Client: An arginine stands at one end of a largely nonpolar, helical site on my target, a carboxymuconolactone decarboxylase-like domain-containing protein from the PVC group.

The target sequence: MEAAEFASAKALDATREGPELADRERHLIGIAVTATRGCQICTGSRIERALQAGIPYESVRAAIDLTAAVNAGVTLRTAISGAEQYNIDKLCTGNECKA

My starting minibinder: SIDFDKLSEEELIKYAAAALKALVAAQQGDSDIDIDEEYESIDEDSEEDEEYIEFAEALAKTFKKLLGPDMSDKNALKLLALIVKAQAEEAIS

Predicted complex (target, then binder):
Amino acid sequence: MEAAEFASAKALDATREGPELADRERHLIGIAVTATRGCQICTGSRIERALQAGIPYESVRAAIDLTAAVNAGVTLRTAISGAEQYNIDKLCTGNECKA
Amino acid sequence: SIDFDKLSEEELIKYAAAALKALVAAQQGDSDIDIDEEYESIDEDSEEDEEYIEFAEALAKTFKKLLGPDMSDKNALKLLALIVKAQAEEAIS
């Protein structure tokens, strides 16, 4: 019983990591780059290859969500910095800076 | 060059922050950016750099949640840093 529990734990650890870490990183980084570039065909192909290599679907989703969050955050920081450079708050009178 | 396997969790967050800062700069048209040099110059006492560190920390929190038990915290942070670096390099190129 104890030996079976150790075997289960070791099998779970191996399943948790899946393919070699470097290969998983290469696949997920590749997906992030092609998605950022906006290449639908490239991204679809890389997702397929990642799943065929044994990368969990959840990991692929996580990498894509991270990529999107990075892009969204950079967009917001661009708007904040641009507004500061043009002193947009000085154009406001109450709620009238909504132009 | 930076050996990501030797970076602590805190250092991986700082690298991601430097990569985010480089990505923003690249989108402003700056093509003379070295992310490794940005990482080495990150100043935690700088208000601007602290904002990028907070941004990287928020990304890390969400990313670790989405990965769940799939990856250790250290490996998740390494992957975060590598993904942000790759996005920044794409923007610089």

Consultant: That arginine is target R77, which meets binder E51, Y52 and F55. Binder helix 3 also covers target A62, L66 and V70, helix 4 runs from target E25 to R37, and helix 1 reaches target V70 and V74. All structures and outcomes here are computed, not measured.

Client: Taking the best design so far as the parent each time, what does V24A/F63K/N75E do to the binder?

Consultant: It scores level with the parent, which stays. A24 only grazes target V74, and E75 lacks the old contact with target L21. K63 leaves target A62 but stays against target L66 and forms a salt bridge with target D65, possibly offsetting those losses.

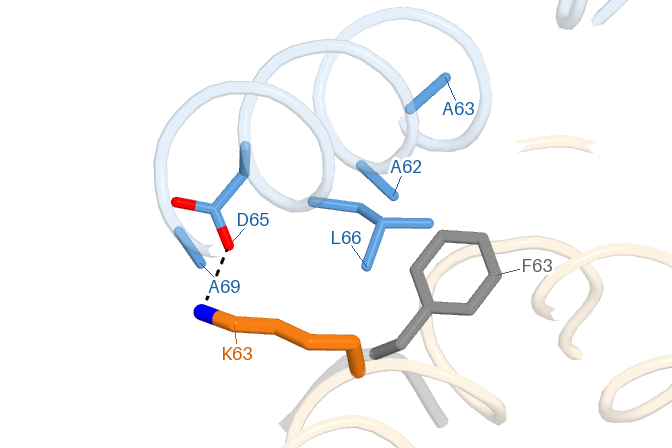
F63K near target A62, D65 and L66, with the old side chain gray, the new one orange and the target blue. The close-ups each come from a single predicted structure, whose polar contacts are dashed; some don't hold up in repeat predictions, and the text doesn't count them.

Client: And D70H/L79F/A86R?

Consultant: That is expected to hurt badly, and no reliable complex emerges. In the parent, L79 rests on target E25 and L28, while D70 and A86 only brush the target. Larger side chains at 79 or 86 might crowd helix 4, but the blame cannot be assigned.

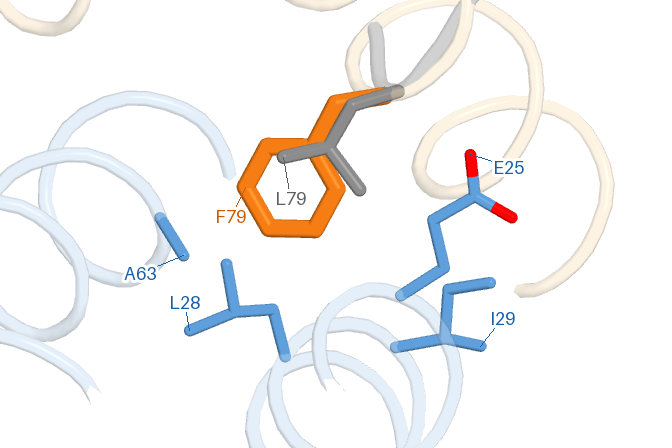
L79F overlaid on the parent's pose, near target E25, L28 and I29.

Client: How about F55L/I83V?

Consultant: By the model, it is far less likely to bind, with no dependable placement. F55 lies against target G73 and R77, and I83 against target I29, A32 and L66. Shrinking both plausibly leaves gaps.

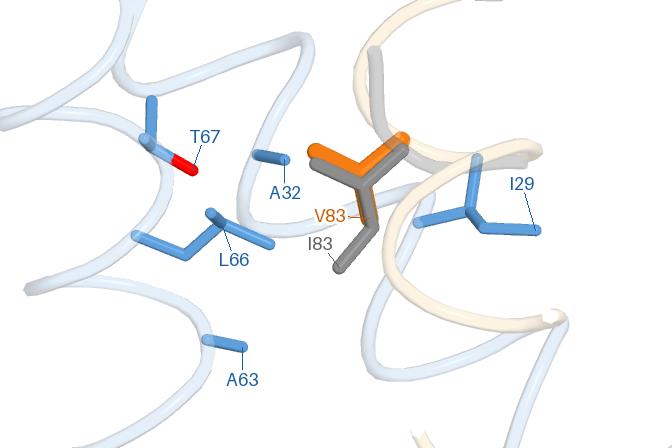
I83V overlaid on the parent's pose, near target I29, A32 and L66.

Client: What about L66F/L79F/L82Y?

Consultant: It scores far below the parent, and its position is uncertain. These binder leucines touch target A62 and D65, E25 and L28, and I29, respectively. Aromatic rings may be too bulky for one or more of those spots.

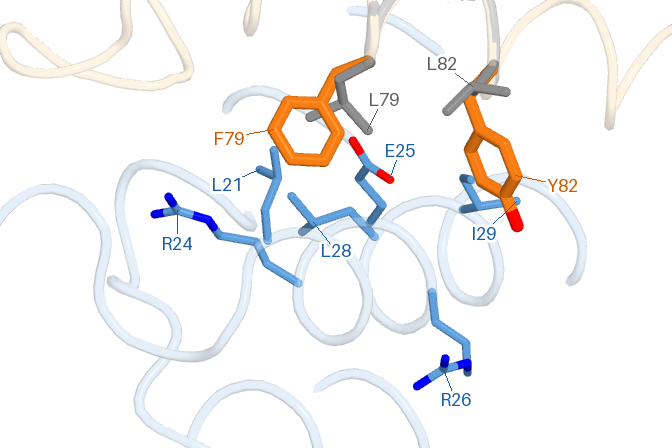
L79F/L82Y overlaid on the parent's pose, near target E25, L28 and I29.

Client: And L59P/F63N/M71R?

Consultant: This is predicted to diminish binding sharply, leaving no trustworthy arrangement. The parent has L59 on target L66, A69 and V70, F63 on target A62 and L66, and M71 on target R24. Proline inside helix 3 is a suspect because it disrupts backbone hydrogen bonding, though it is not isolated.

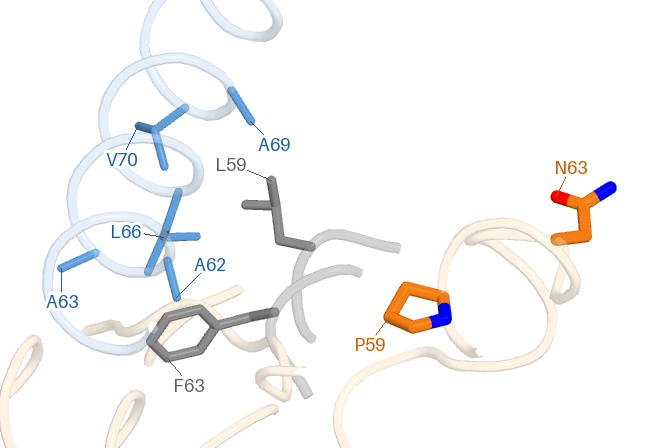
L59P/F63N overlaid on the parent's pose, near target A62, L66 and V70.

Client: What does E90H do?

Consultant: Predicted binding is essentially unchanged, so the parent stands. Histidine leans against target R37 where glutamate made a salt bridge, suggesting that this charge pair is dispensable.

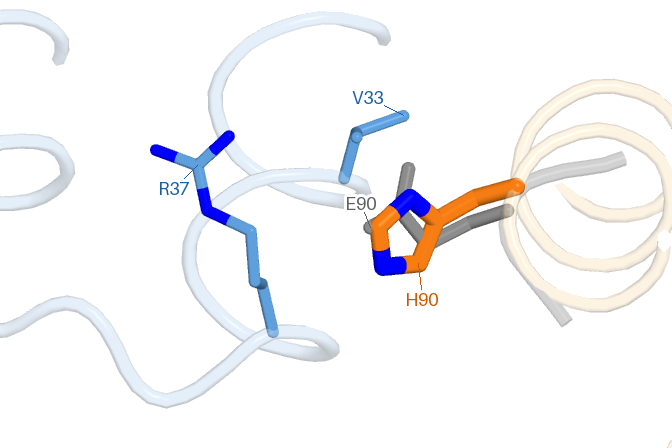
E90H near target V33 and R37.

Client: And binder L66A?

Consultant: It scores above the parent and replaces it. The leucine touched target A62 and D65, whereas alanine touches only A62. Alanine suits a helix and may spare the charged aspartate a greasy neighbour.

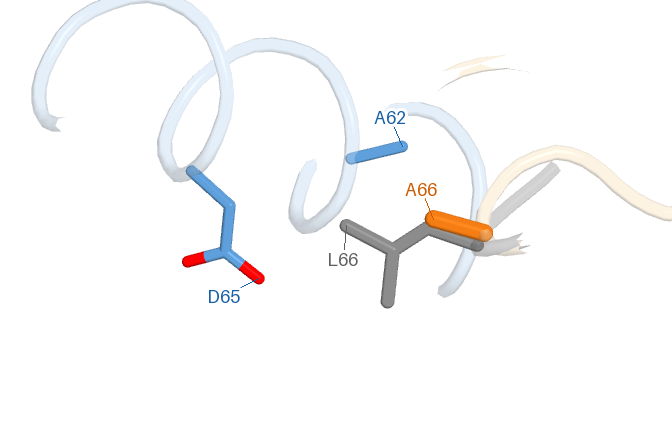
Binder L66A near target A62 and D65.

Client: How does Q28N/F55W fare?

Consultant: It is predicted to boost binding and becomes the parent. In the current parent F55 contacts only target G73, but W55 extends to target V74 and R77. Glycine leaves room for a broad ring, so tryptophan is the likelier contributor, especially as neither Q28 nor N28 holds a lasting contact. Meanwhile, binder Q27 takes over from V24 against target V74.

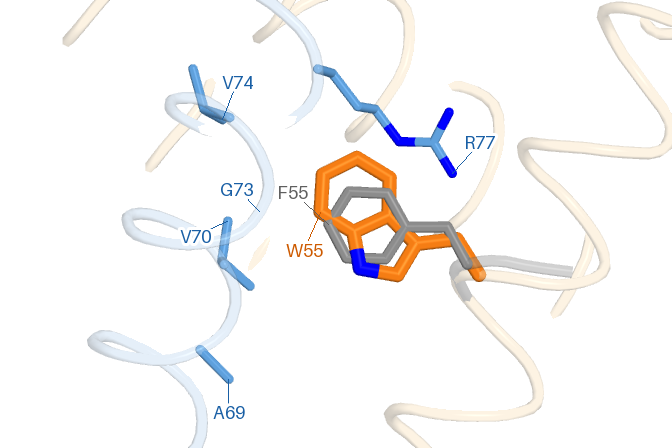
F55W near target G73, V74 and R77.

Client: What about I83L/Q87T/E90D?

Consultant: The mutant is much less likely to bind, by the model, and finds no convincing fit. The parent's I83 nestles among target I29, A32, A63 and L66. Its Q87 hydrogen-bonds to target T36, N71 and the T67 backbone, and its E90 pairs with target R37. Altered branching at 83 or shorter reach at 87 and 90 could be responsible.

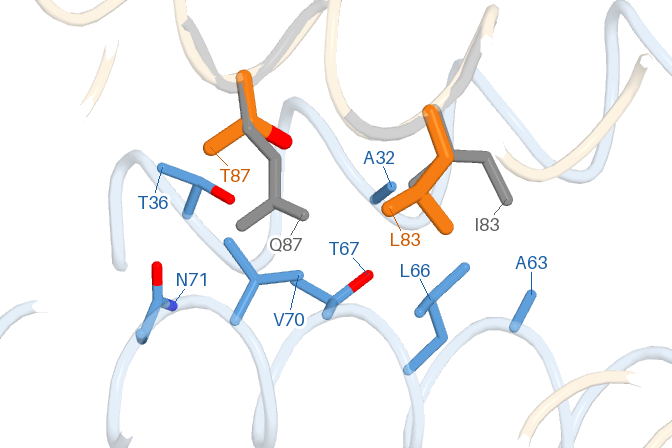
I83L/Q87T overlaid on the parent's pose, near target A32, T36, L66, T67 and N71.

Client: And F63W/L79K/E90K?

Consultant: It is expected to hurt greatly, with no reliable geometry to inspect. W63 adds bulk where phenylalanine met target A62 and L66, K79 brings charge toward target L28, and K90 could be repelled by target R37. Any of these might matter.

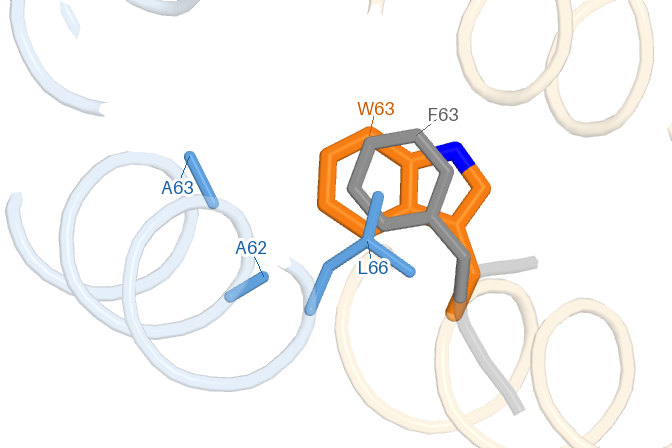
F63W near target A62, A63 and L66.

Client: How about I13L/Q87M/E90Q?

Consultant: This is expected to help, and all three mutations carry forward. M87 gives up glutamine's hydrogen bonds but still lies against target T67 and V70, perhaps sparing the cost of stripping water from an amide. Q90 trades the salt bridge with target R37 for a hydrogen bond to the target's V33 backbone. Residue 13 makes no persistent contact either way, and no mutation earns individual credit.

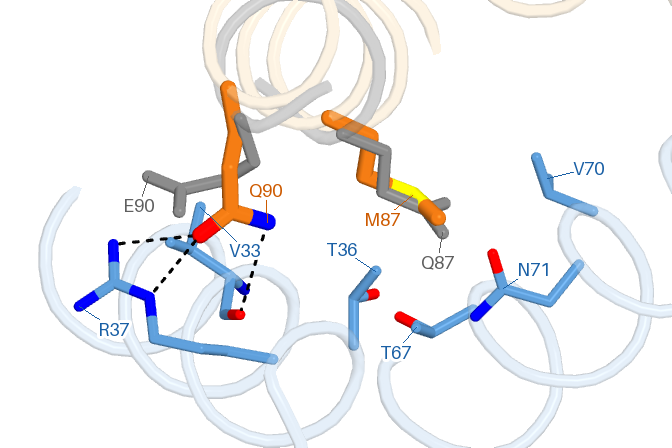
Q87M/E90Q near target V33, R37, T67 and V70.

Client: What does K78R/L79R do?

Consultant: It scores far below the parent. R78 keeps the salt bridge to target E25 but no longer nestles against it, R79 still touches target E25 and L28, and binder I83 loses target I29. These modest shifts do not fully explain the drop, though partly burying a charge at 79 may be costly.

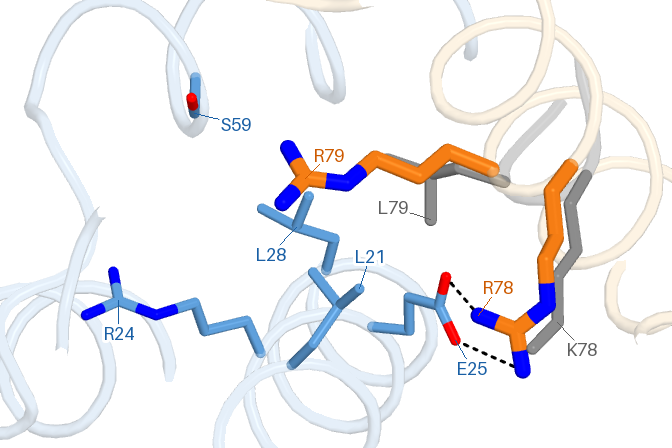
K78R/L79R near target E25 and L28.

Client: And V24P/F63H/M71G?

Consultant: The model makes it less likely to bind. P24 sits closer to target V74, H63 moves from target A62 to D65 while keeping target L66, and residue 71 still has no stable contact. The binder backbone gains hydrogen bonds to target R24 and S59, but binder L59 loses target V70 and Q27 loses target V74. Poorer nonpolar packing may outweigh the gains.

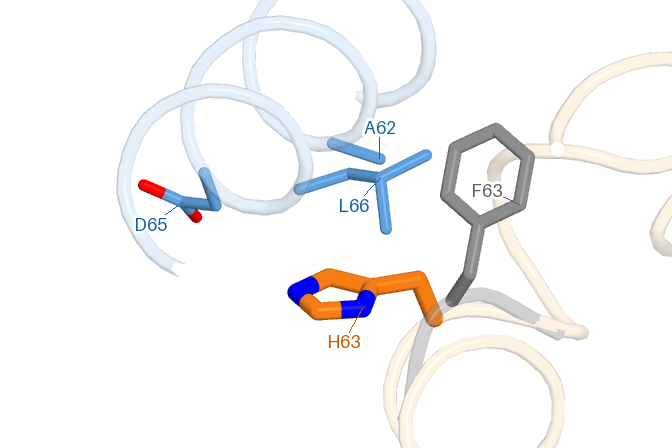
F63H near target A62, D65 and L66, with the parent superposed on the mutant's pose.

Client: What about M87H?

Consultant: That alone is predicted to diminish binding severely, and the complex becomes uncertain. Methionine lies along target T67 and V70, as glutamine did earlier. A long, flexible chain seems to fit there better than a rigid ring.

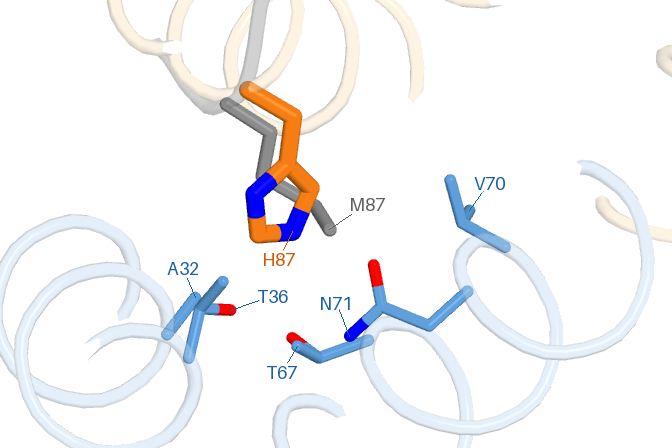
M87H near target T36, T67, V70 and N71.

Client: And F63M?

Consultant: It scores far below the parent. Methionine retains target L66 but loses target A62, and new contacts from binder V24 and Y52 to target R77 do not compensate. The ring probably fills this space better. Lysine also lost A62 in a mutant that held level, but it had a salt bridge and accompanying mutations.

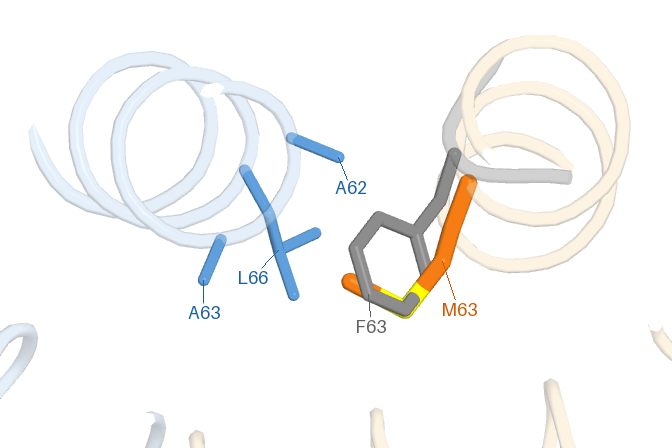
F63M near target A62, A63 and L66.

Client: How about W55L?

Consultant: It is expected to hurt. W55 spans target V70, G73, V74 and R77, while leucine keeps only G73 and R77. Binder L20 also loses target V70, and a regained salt bridge from binder E51 to target R77 is not enough. This supports the value of a broad aromatic face here.

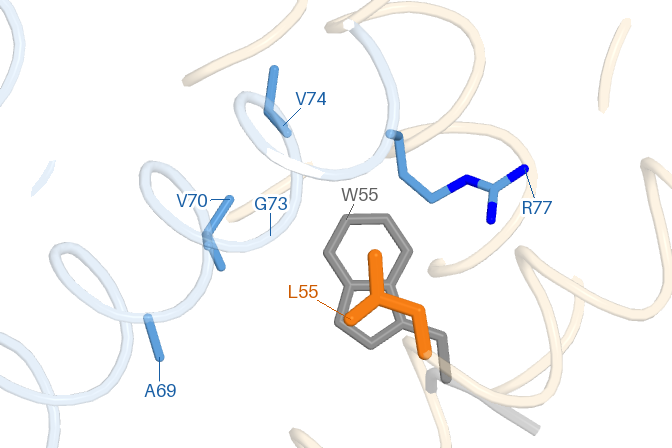
W55L near target V70, G73, V74 and R77.

Client: Which design is best overall?

Consultant: The one carrying I13L/Q28N/F55W/L66A/Q87M/E90Q. It scores far above the start, with a confidently predicted interface.

Its sequence: SIDFDKLSEEELLKYAAAALKALVAAQNGDSDIDIDEEYESIDEDSEEDEEYIEWAEALAKTFKKALGPDMSDKNALKLLALIVKAMAEQAIS

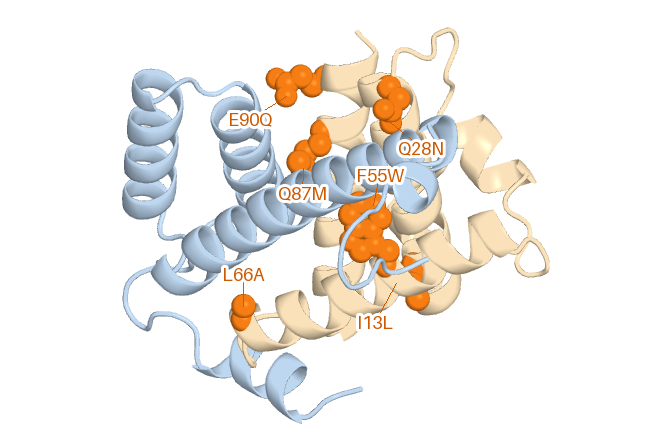
The whole final complex, with the target pale blue, the binder pale orange and side chains that differ from the start as orange spheres.

Client: So what does this target want from a binder?

Consultant: The predictions favor close nonpolar packing from helices 3 and 4. On the binder, that means tryptophan at 55 over target G73 and V74, phenylalanine at 63 against target A62 and L66, small alanine at 66, and flexible methionine at 87 along target T67 and V70. They also favor keeping aliphatic L59, L79, L82 and I83, although these were only changed alongside other residues. At the edges, binder K78 pairs with target E25, while the salt bridges to target R37 and R77 appear optional.

The predictions argue against leucine at 55, methionine at 63 and histidine at 87. With less certainty, they discourage proline at 59 and aromatic or positively charged side chains at 79.